Target, the enamine deaminase RidA from the Bacteroidota/Chlorobiota group: MRIIQTENMLAPNGHYSQCIEHNGILYLSGQLPIDPQTKTIPRTISEQTILVLKNIASILHEAGSDKNNVLQGRIYIPSIKLWDEVNTVYSKFFGTHQPVRCIIPTNELHYGALIEIEVTAILKP

Starting binder, a 115-residue nanobody: QLQLVESGGGLVQAGGSMRLSCAASRNIENYVMGWHRQAPGKQRELVAKIYWFLETYADSVKGRFTISRDNTKNTVYLQMNSLKVEDTAVYYCAARYVTAEDPYWGQGTQVTVSS

Predicted complex (target, then binder):
């Protein structure tokens, strides 16, 4: 088991790891749409979704992986009404790669976020 | 603090093509970059915007205009094809840091489409 923390992303603020690697599988913590530089959140759901995916891509890259090696995505949104806009961005990000997926309507997310995404991936071959 | 300089405008015949450029004074990776236009007597309207891989277009230009960016040159482009007289306007570059409320604006470049 290997604990992975990227230098260019926010350090975990709580009792969790950013990423754990075990047997070539990467378990990422849920990512919020927080800009690492300003520590603030974009206003719109589309911009938040892009930023979450950008944060995920950064962690994957540092861990020795990429978006094409994502196995599963779990998408947490406080209202199912947001799904169409989220899906537009999410599907463009992955392109022809289609990880298994679950969409979970929730109550309030931390910091007033409109989206959180959790992924499991594998190391690049 | 961020400065934007548009170029590439001018006179073009209907059906023609033109490419606008907008050079930024700093890195644009974390900005929502966009093109807006304002025809005489009309309100400024969004034409296209780009943030990372996501492109958004006004319905009136879909399929004819393409926005793109080159982060290594801090430059955003608008490729305008199949131009119509209705596309005549001053075109403005806009840049908004992704978490900010207000954009920076360029001074604009005139595009005139003649029949």
């Amino acid at each position: 088991m290997r604990i992975i923390q990227t230098e260019n992303m926010l350090a975990p603020n709580g009792h969790y790891s950013q990423c754990i690697e075990h047997n070539g599988i990467l378990y990422l913590s849920g990512q919020l749409p927080i800009d690492p530089q300003t520590k603030t959140i974009p206003r719109t759901i589309s911009e938040q979704t892009i930023l979450v995916l950008k944060n995920i891509a950064s962690i994957l890259h540092e861990a020795g992986s990429d978006k094409n090696n994502v196995l599963q995505g779990r998408i947490y949104i406080p209202s199912i009404k947001l799904w169409d806009e989220v899906n537009t961005v999410y599907s463009k990000f992955f392109g022809t790669h289609q990880p298994v997926r679950c969409i979970i309507p929730t109550n309030e997310l931390h910091y007033g976020a409109l989206i959180e995404i959790e992924v499991t991936a594998i190391l690049k071959p | 603090q961020l400065q934007l300089v548009e170029s590439g405008g001018g006179l073009v015949q209907a059906g023609g093509s033109m490419r606008l450029s907008c050079a930024a004074s700093r890195n644009i990776e974390n900005y929502v970059m966009g093109w807006h236009r304002q025809a005489p007597g009309k309100q400024r309207e969004l034409v296209a915007k780009i943030y990372w891989f996501l492109e958004t277009y006004a319905d009136s230009v879909k399929g004819r205009f393409t926005i793109s960016r080159d982060n290594t040159k801090n430059t955003v482009y608008l490729q305008m094809n199949s131009l119509k007289v209705e596309d005549t306007a001053v075109y403005y570059c806009a840049a908004r840091y992704v978490t900010a409320e207000d954009p920076y604006w360029g001074q604009g470049t005139q595009v005139t489409v003649s029949s």

The target's site had a hydrophobic helical patch (Ile50, Leu53, Val89, Phe93) bordered by charged Glu47, Lys54 and Lys92, plus a loop from Asp35 to Arg43. The binder's CDR2 covered the patch, CDR3 met the loop, and CDR1 reached the charged border. Numbering is sequential along each chain, without an antibody scheme. All structures and outcomes here were computed, not measured.

## Trial 1: positions 29, 54, 55

The binder received aspartate in place of Glu29, tyrosine in place of Leu54 and aspartate in place of Glu55. The originals had, respectively, paired with target Lys54, touched Ile50 and grazed Lys92. As a result of these changes, predicted affinity fell sharply. No reliable pose emerged to show which was responsible.

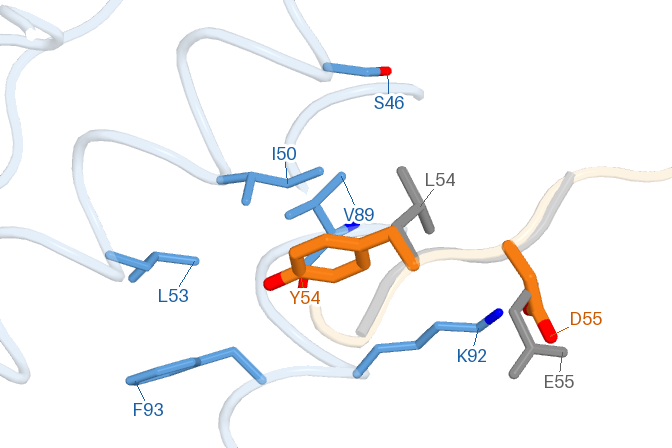
Tyr54 and Asp55 overlaid on the parent's pose near target Ile50 and Lys92, with old side chains gray, new ones orange and target residues blue. In every panel, a dashed line is a polar contact in that particular model; some don't hold up in repeat predictions, and the text doesn't count them.

## Trial 2: positions 52, 53, 99

Phenylalanine went in place of Trp52, aspartate in place of Phe53 and valine in place of Thr99. Both old aromatics had covered the patch, while the threonine hydrogen-bonded to target Thr40. Applied to this binder, the set was predicted to be highly detrimental. Docking was uncertain, but a carboxylate on hydrophobic surface was a plausible liability.

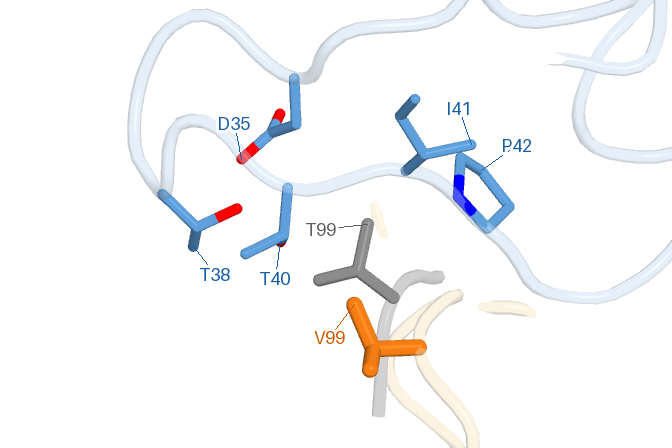
Valine in place of Thr99, overlaid on the parent's pose by target Thr40, Ile41 and Pro42.

## Trial 3: positions 51, 54, 98

This variant had leucine in place of Tyr51 and aspartate in place of both Leu54 and Val98. The first two had touched target Ile50, the valine Pro42. Binding was expected to be far weaker than the parent's. The complex was unresolved, perhaps because two nonpolar contacts had become charges.

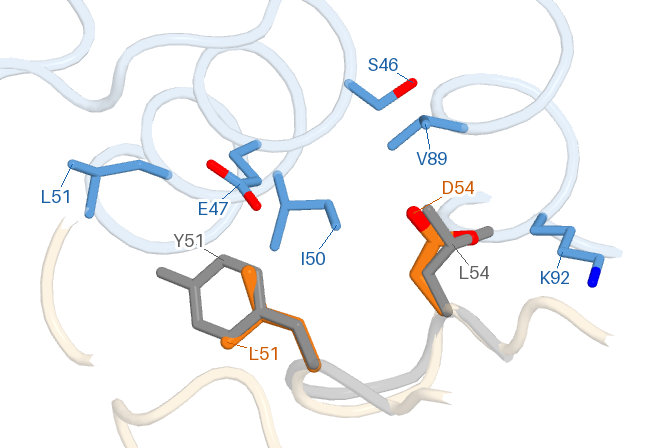
Binder Leu51 and Asp54 on the parent's pose, beside target Glu47 and Ile50.

## Trial 4: positions 51, 52, 55

Next came phenylalanine in place of Tyr51 and aspartate in place of both Trp52 and Glu55. On the target, the tyrosine had touched Glu47 and Ile50, the tryptophan had covered Ile50, Leu53, Lys54 and Phe93, and the glutamate had grazed Lys92. For predicted binding, the combination was beneficial, and it became the parent.

Asp52 and Asp55 formed salt bridges with target Lys54 and Lys92, and Phe51 stayed against target Ile50. Binder Phe53 spread onto target Ile50 and Leu53, while binder Leu54 reached target Lys92. Apparently one ring could cover the patch while acids served the flanking lysines, though no change was tested alone.

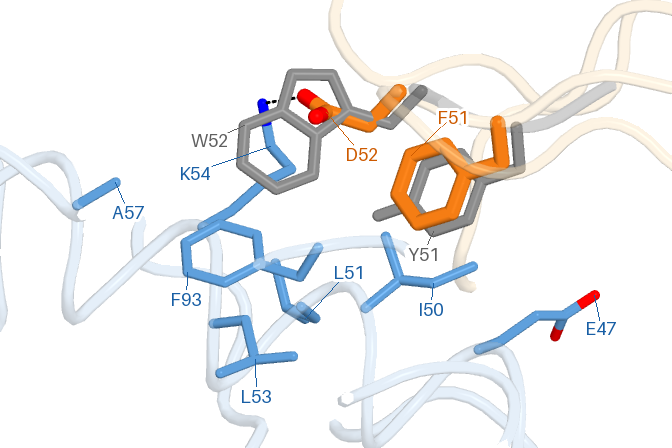
Aspartate in place of Trp52 and phenylalanine in place of Tyr51, near target Ile50 and Lys54.

## Trial 5: positions 51, 53, 55

Isoleucine went in place of Phe51, tyrosine in place of Phe53 and glutamate in place of Asp55, altering both rings on the patch and the bridge to target Lys92. As a result, computed affinity dropped steeply. There was no trustworthy pose, although burying a hydroxyl in the patch may have been costly.

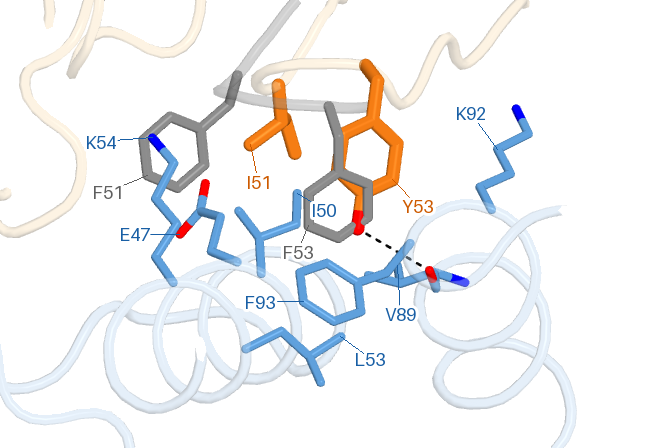
Binder Tyr53 and Ile51 with target Ile50, Leu53, Val89 and Phe93.

## Trial 6: positions 29, 100

Aspartate went in place of both Glu29, the partner of target Lys54, and Ala100, which had no lasting contact. Applied to this parent, the pair was predicted to be beneficial, and both were kept. Asp29 retained the salt bridge, Asp100 found no steady partner, and Thr99 lost its hydrogen bond to target Thr40. These contacts did not explain the gain.

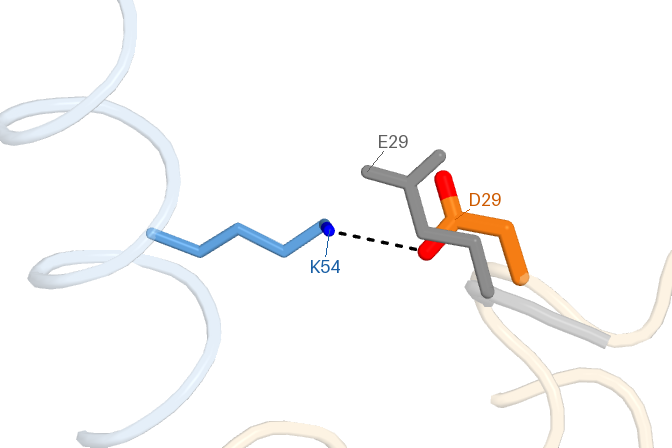
Aspartate in place of Glu29, beside target Lys54.

## Trial 7: positions 29, 52, 99

The changes were glutamate in place of Asp29 and phenylalanine in place of both Asp52 and Thr99. Both acids had paired with target Lys54, and the threonine had hydrogen-bonded to target Thr38. This variant was expected to bind far more weakly than the parent. It could not be placed reliably, so a lost charge pair and a crowded loop were only suspects.

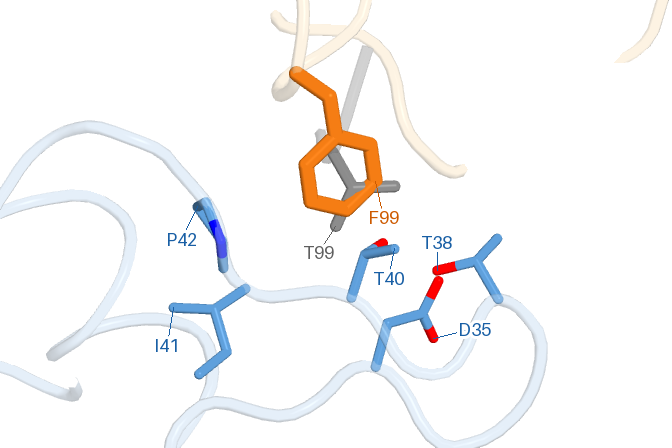
Phenylalanine in place of Thr99, by target Thr38, Ile41 and Pro42.

## Trial 8: positions 54, 56, 101

This trial put tyrosine in place of Leu54, glutamate in place of Thr56 and aspartate in place of Glu101. Only the leucine had steady contacts, with target Ile50 and Lys92. For modelled binding, the set was beneficial, and all three were carried forward.

Tyr54 kept those contacts and added target Val89, Asp101 formed a salt bridge with target Arg43, and Glu56 had no consistent partner. Broader packing, the new charge pair or both probably helped. Tyr54 had also appeared in trial 1, so a losing combination need not condemn each member.

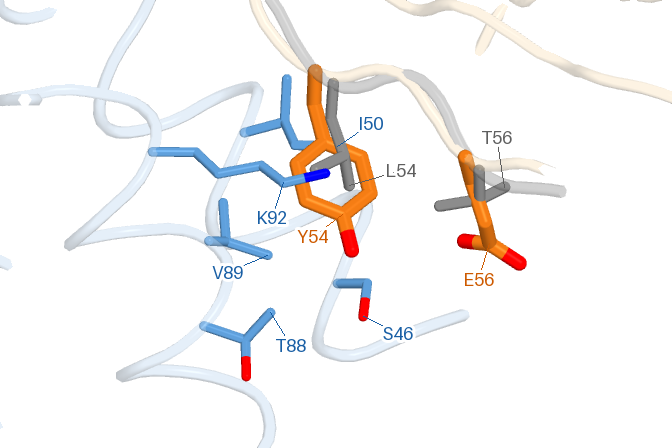
Binder Tyr54 and Glu56 with target Ile50, Val89 and Lys92.

## Trial 9: positions 53, 54, 98

Aspartate went in place of Phe53, and leucine in place of both Tyr54 and Val98. The rings had shared the patch, and the valine had rested on target Pro42. With these changes, predicted affinity decreased greatly. No dependable pose remained, plausibly because an acid had replaced the central ring, as in trial 2.

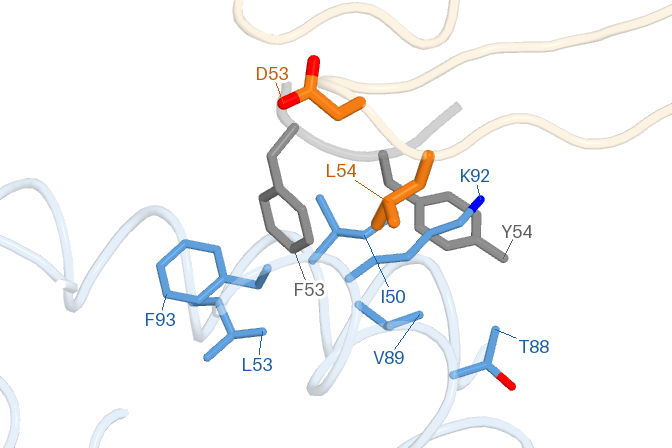
Binder Asp53 and Leu54 with target Ile50, Leu53, Val89 and Phe93.

## Trial 10: positions 102, 103

Arginine went in place of Asp102 and aspartate in place of Pro103, neither of which had consistently touched the target. Applied here, the pair was predicted to be neutral, and the parent was retained. The new residues made no steady contacts either, which probably explained the tolerance.

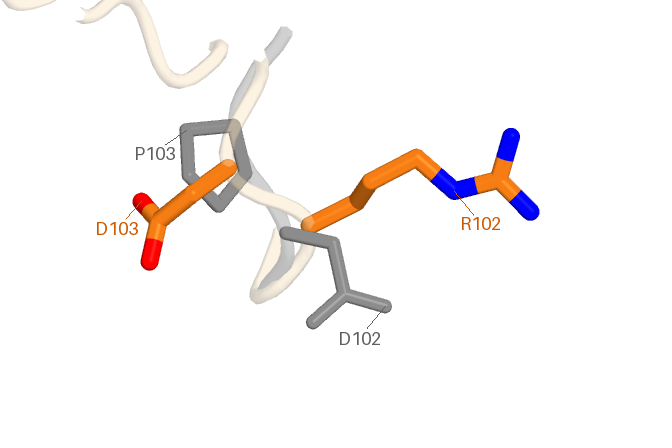
Arginine in place of Asp102 and aspartate in place of Pro103, with no target residue near enough to draw.

## Trial 11: positions 30, 98, 99

The variant carried glycine in place of Asn30, aspartate in place of Val98 and phenylalanine in place of Thr99. All three originals had met the target loop, hydrogen-bonding to Gln37, touching Pro42 and hydrogen-bonding to Thr38, respectively. Expected binding was much weaker than the parent's. New contacts could not be assigned, but the fit against the loop presumably suffered.

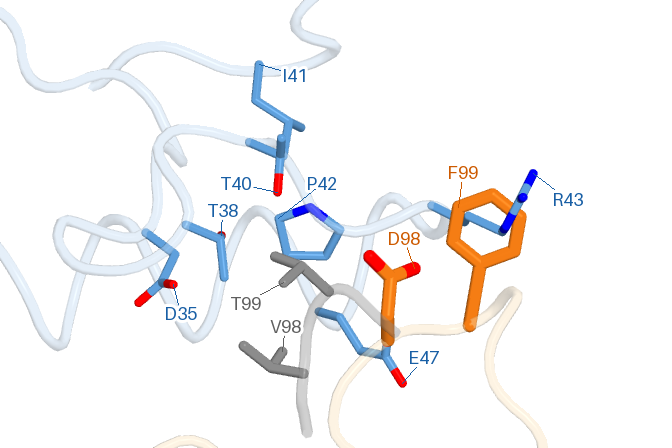
Binder Phe99 and Asp98 on the parent's pose, near target Thr38 and Pro42.

## Trial 12: positions 32, 51, 54

Leucine went in place of both Val32 and Phe51, and lysine in place of Tyr54. The valine had brushed target Glu47, and both rings had lain against target Ile50. For computed binding, this was strongly detrimental. The binder found no convincing pose, possibly from losing two rings or bringing a positive charge near target Lys92.

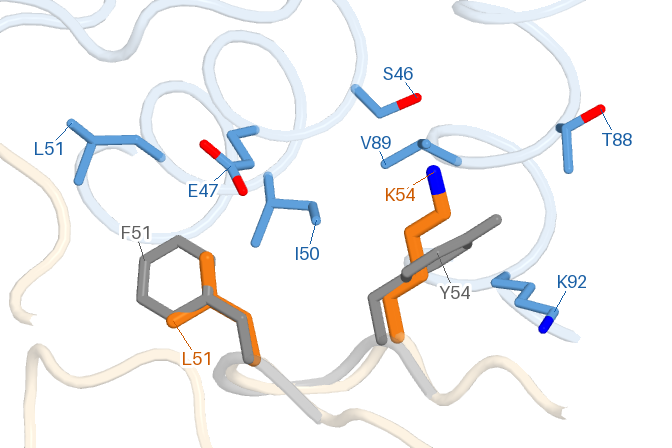
Binder Lys54 and Leu51 on the parent's pose, near target Ile50 and Lys92.

## Trial 13: positions 32, 96

Histidine went in place of Val32 and tyrosine in place of Arg96. The valine had only skimmed target Glu47, whereas the arginine had formed a salt bridge with it. As a result, modelled affinity fell heavily. The pose was uncertain, leaving the lost bridge and added bulk at 32 as possible causes.

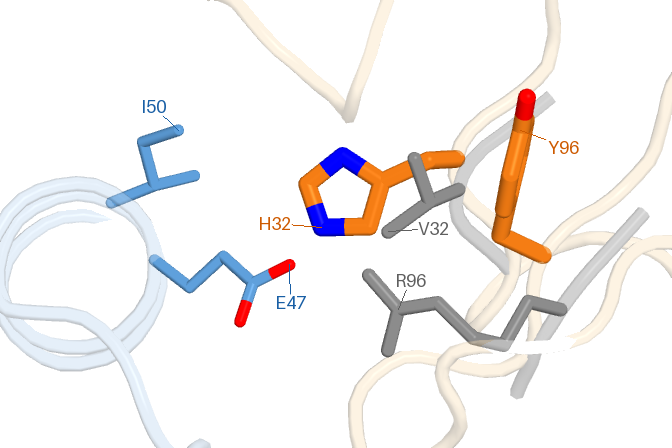
Binder His32 and Tyr96 with target Glu47 and Ile50.

## Trial 14: positions 29, 51, 54

This trial put glutamate in place of Asp29, aspartate in place of Phe51 and leucine in place of Tyr54. The old acid had paired with target Lys54, and the rings had touched target Ile50. Applied to the parent, the set was predicted to be very detrimental, with no clear docking. Glu29 and Leu54 had been tolerated earlier, so suspicion fell on Asp51, near the target's nonpolar Ile50 and acidic Glu47.

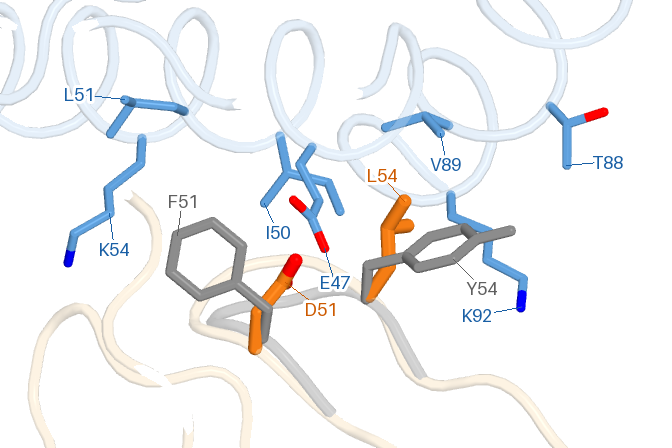
Binder Leu54 and Asp51 on the parent's pose, by target Glu47, Ile50 and Val89.

## Trial 15: positions 99, 101

Tryptophan went in place of Thr99, which had nestled against the target loop, and tyrosine in place of Asp101, the partner of target Arg43. For this variant, binding was expected to be weaker than the parent's.

Trp99 hydrogen-bonded to the target's Pro33 backbone and touched its Ile34, Asp35, Pro36, Ile41, Pro42 and Leu51. However, Tyr101 merely leaned on target Arg43, and binder Tyr97 lost its hydrogen bonds to target Asp35 and Gln37. The extra packing apparently did not repay the lost polar interactions.

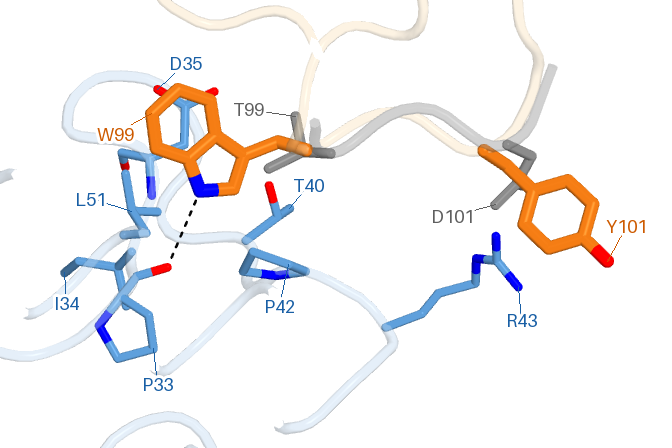
Binder Trp99 and Tyr101 with target Pro33, Asp35, Pro42 and Arg43.

## Trial 16: positions 52, 53, 54

The changes were tryptophan in place of Asp52, isoleucine in place of Phe53 and leucine in place of Tyr54. The aspartate had by now simply rested against target Lys54, while the rings covered the patch. For predicted binding, the set was severely detrimental. No firm pose emerged, but two changes restored starting residues, suggesting that isoleucine was a poor substitute for the central ring.

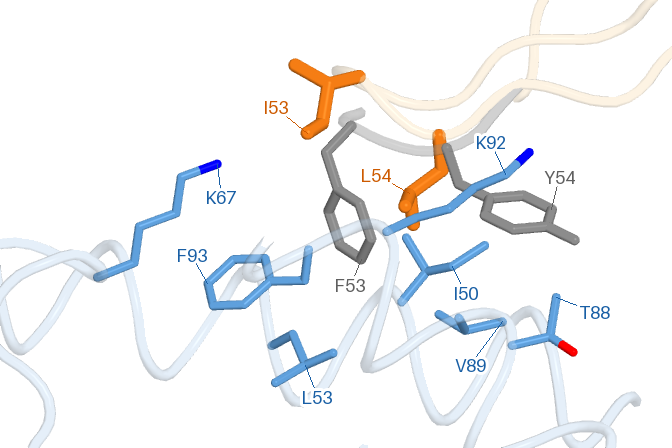
Binder Ile53 and Leu54 on the parent's pose, by target Ile50, Val89 and Phe93.

## Trial 17: positions 30, 32, 51

Threonine went in place of Asn30, arginine in place of Val32 and histidine in place of Phe51. The originals had, respectively, hydrogen-bonded to target Gln37, grazed Glu47 and touched Ile50. As a result, predicted affinity decreased sharply. Without a reliable complex, crowding at 32 and a more polar ring at 51 remained guesses.

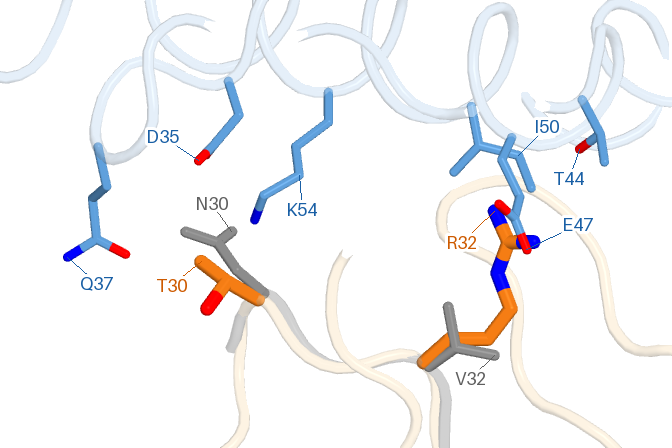
Binder Thr30 and Arg32 on the parent's pose, near target Gln37 and Glu47.

## The best design and what the target favored

The best design came from trial 8: QLQLVESGGGLVQAGGSMRLSCAASRNIDNYVMGWHRQAPGKQRELVAKIFDFYDEYADSVKGRFTISRDNTKNTVYLQMNSLKVEDTAVYYCAARYVTDDDPYWGQGTQVTVSS

It carried Asp29, Phe51, Asp52, Tyr54, Asp55, Glu56, Asp100 and Asp101, and was predicted to bind far better than the start, with moderate confidence in the interface.

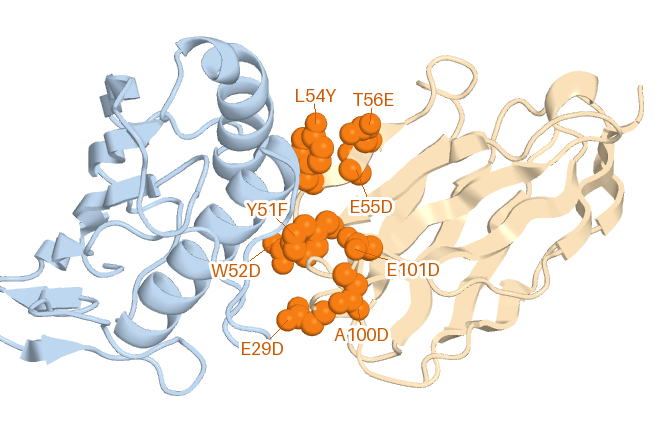
The whole final complex, with the target pale blue, the binder pale orange and side chains that differ from the start as orange spheres.

The predictions favored an aromatic CDR2 core, with Phe53 spanning the target's hydrophobic patch and Phe51 and Tyr54 alongside. Around it they favored complementary charges: binder Asp29, Asp55 and Asp101 against target Lys54, Lys92 and Arg43, binder Asp52 beside target Lys54, and binder Arg96 against target Glu47. The target loop appeared to suit compact side chains at binder positions 98 and 99, with hydrogen bonds from Asn30, Tyr97 and Thr99.

Because changes always came in groups, the warnings applied to combinations. The predictions disfavored those that put charges at binder positions 51, 53, 54 or 98, replaced Phe53, enlarged Val32 or Thr99, or gave up the salt bridges of Arg96 or Asp101.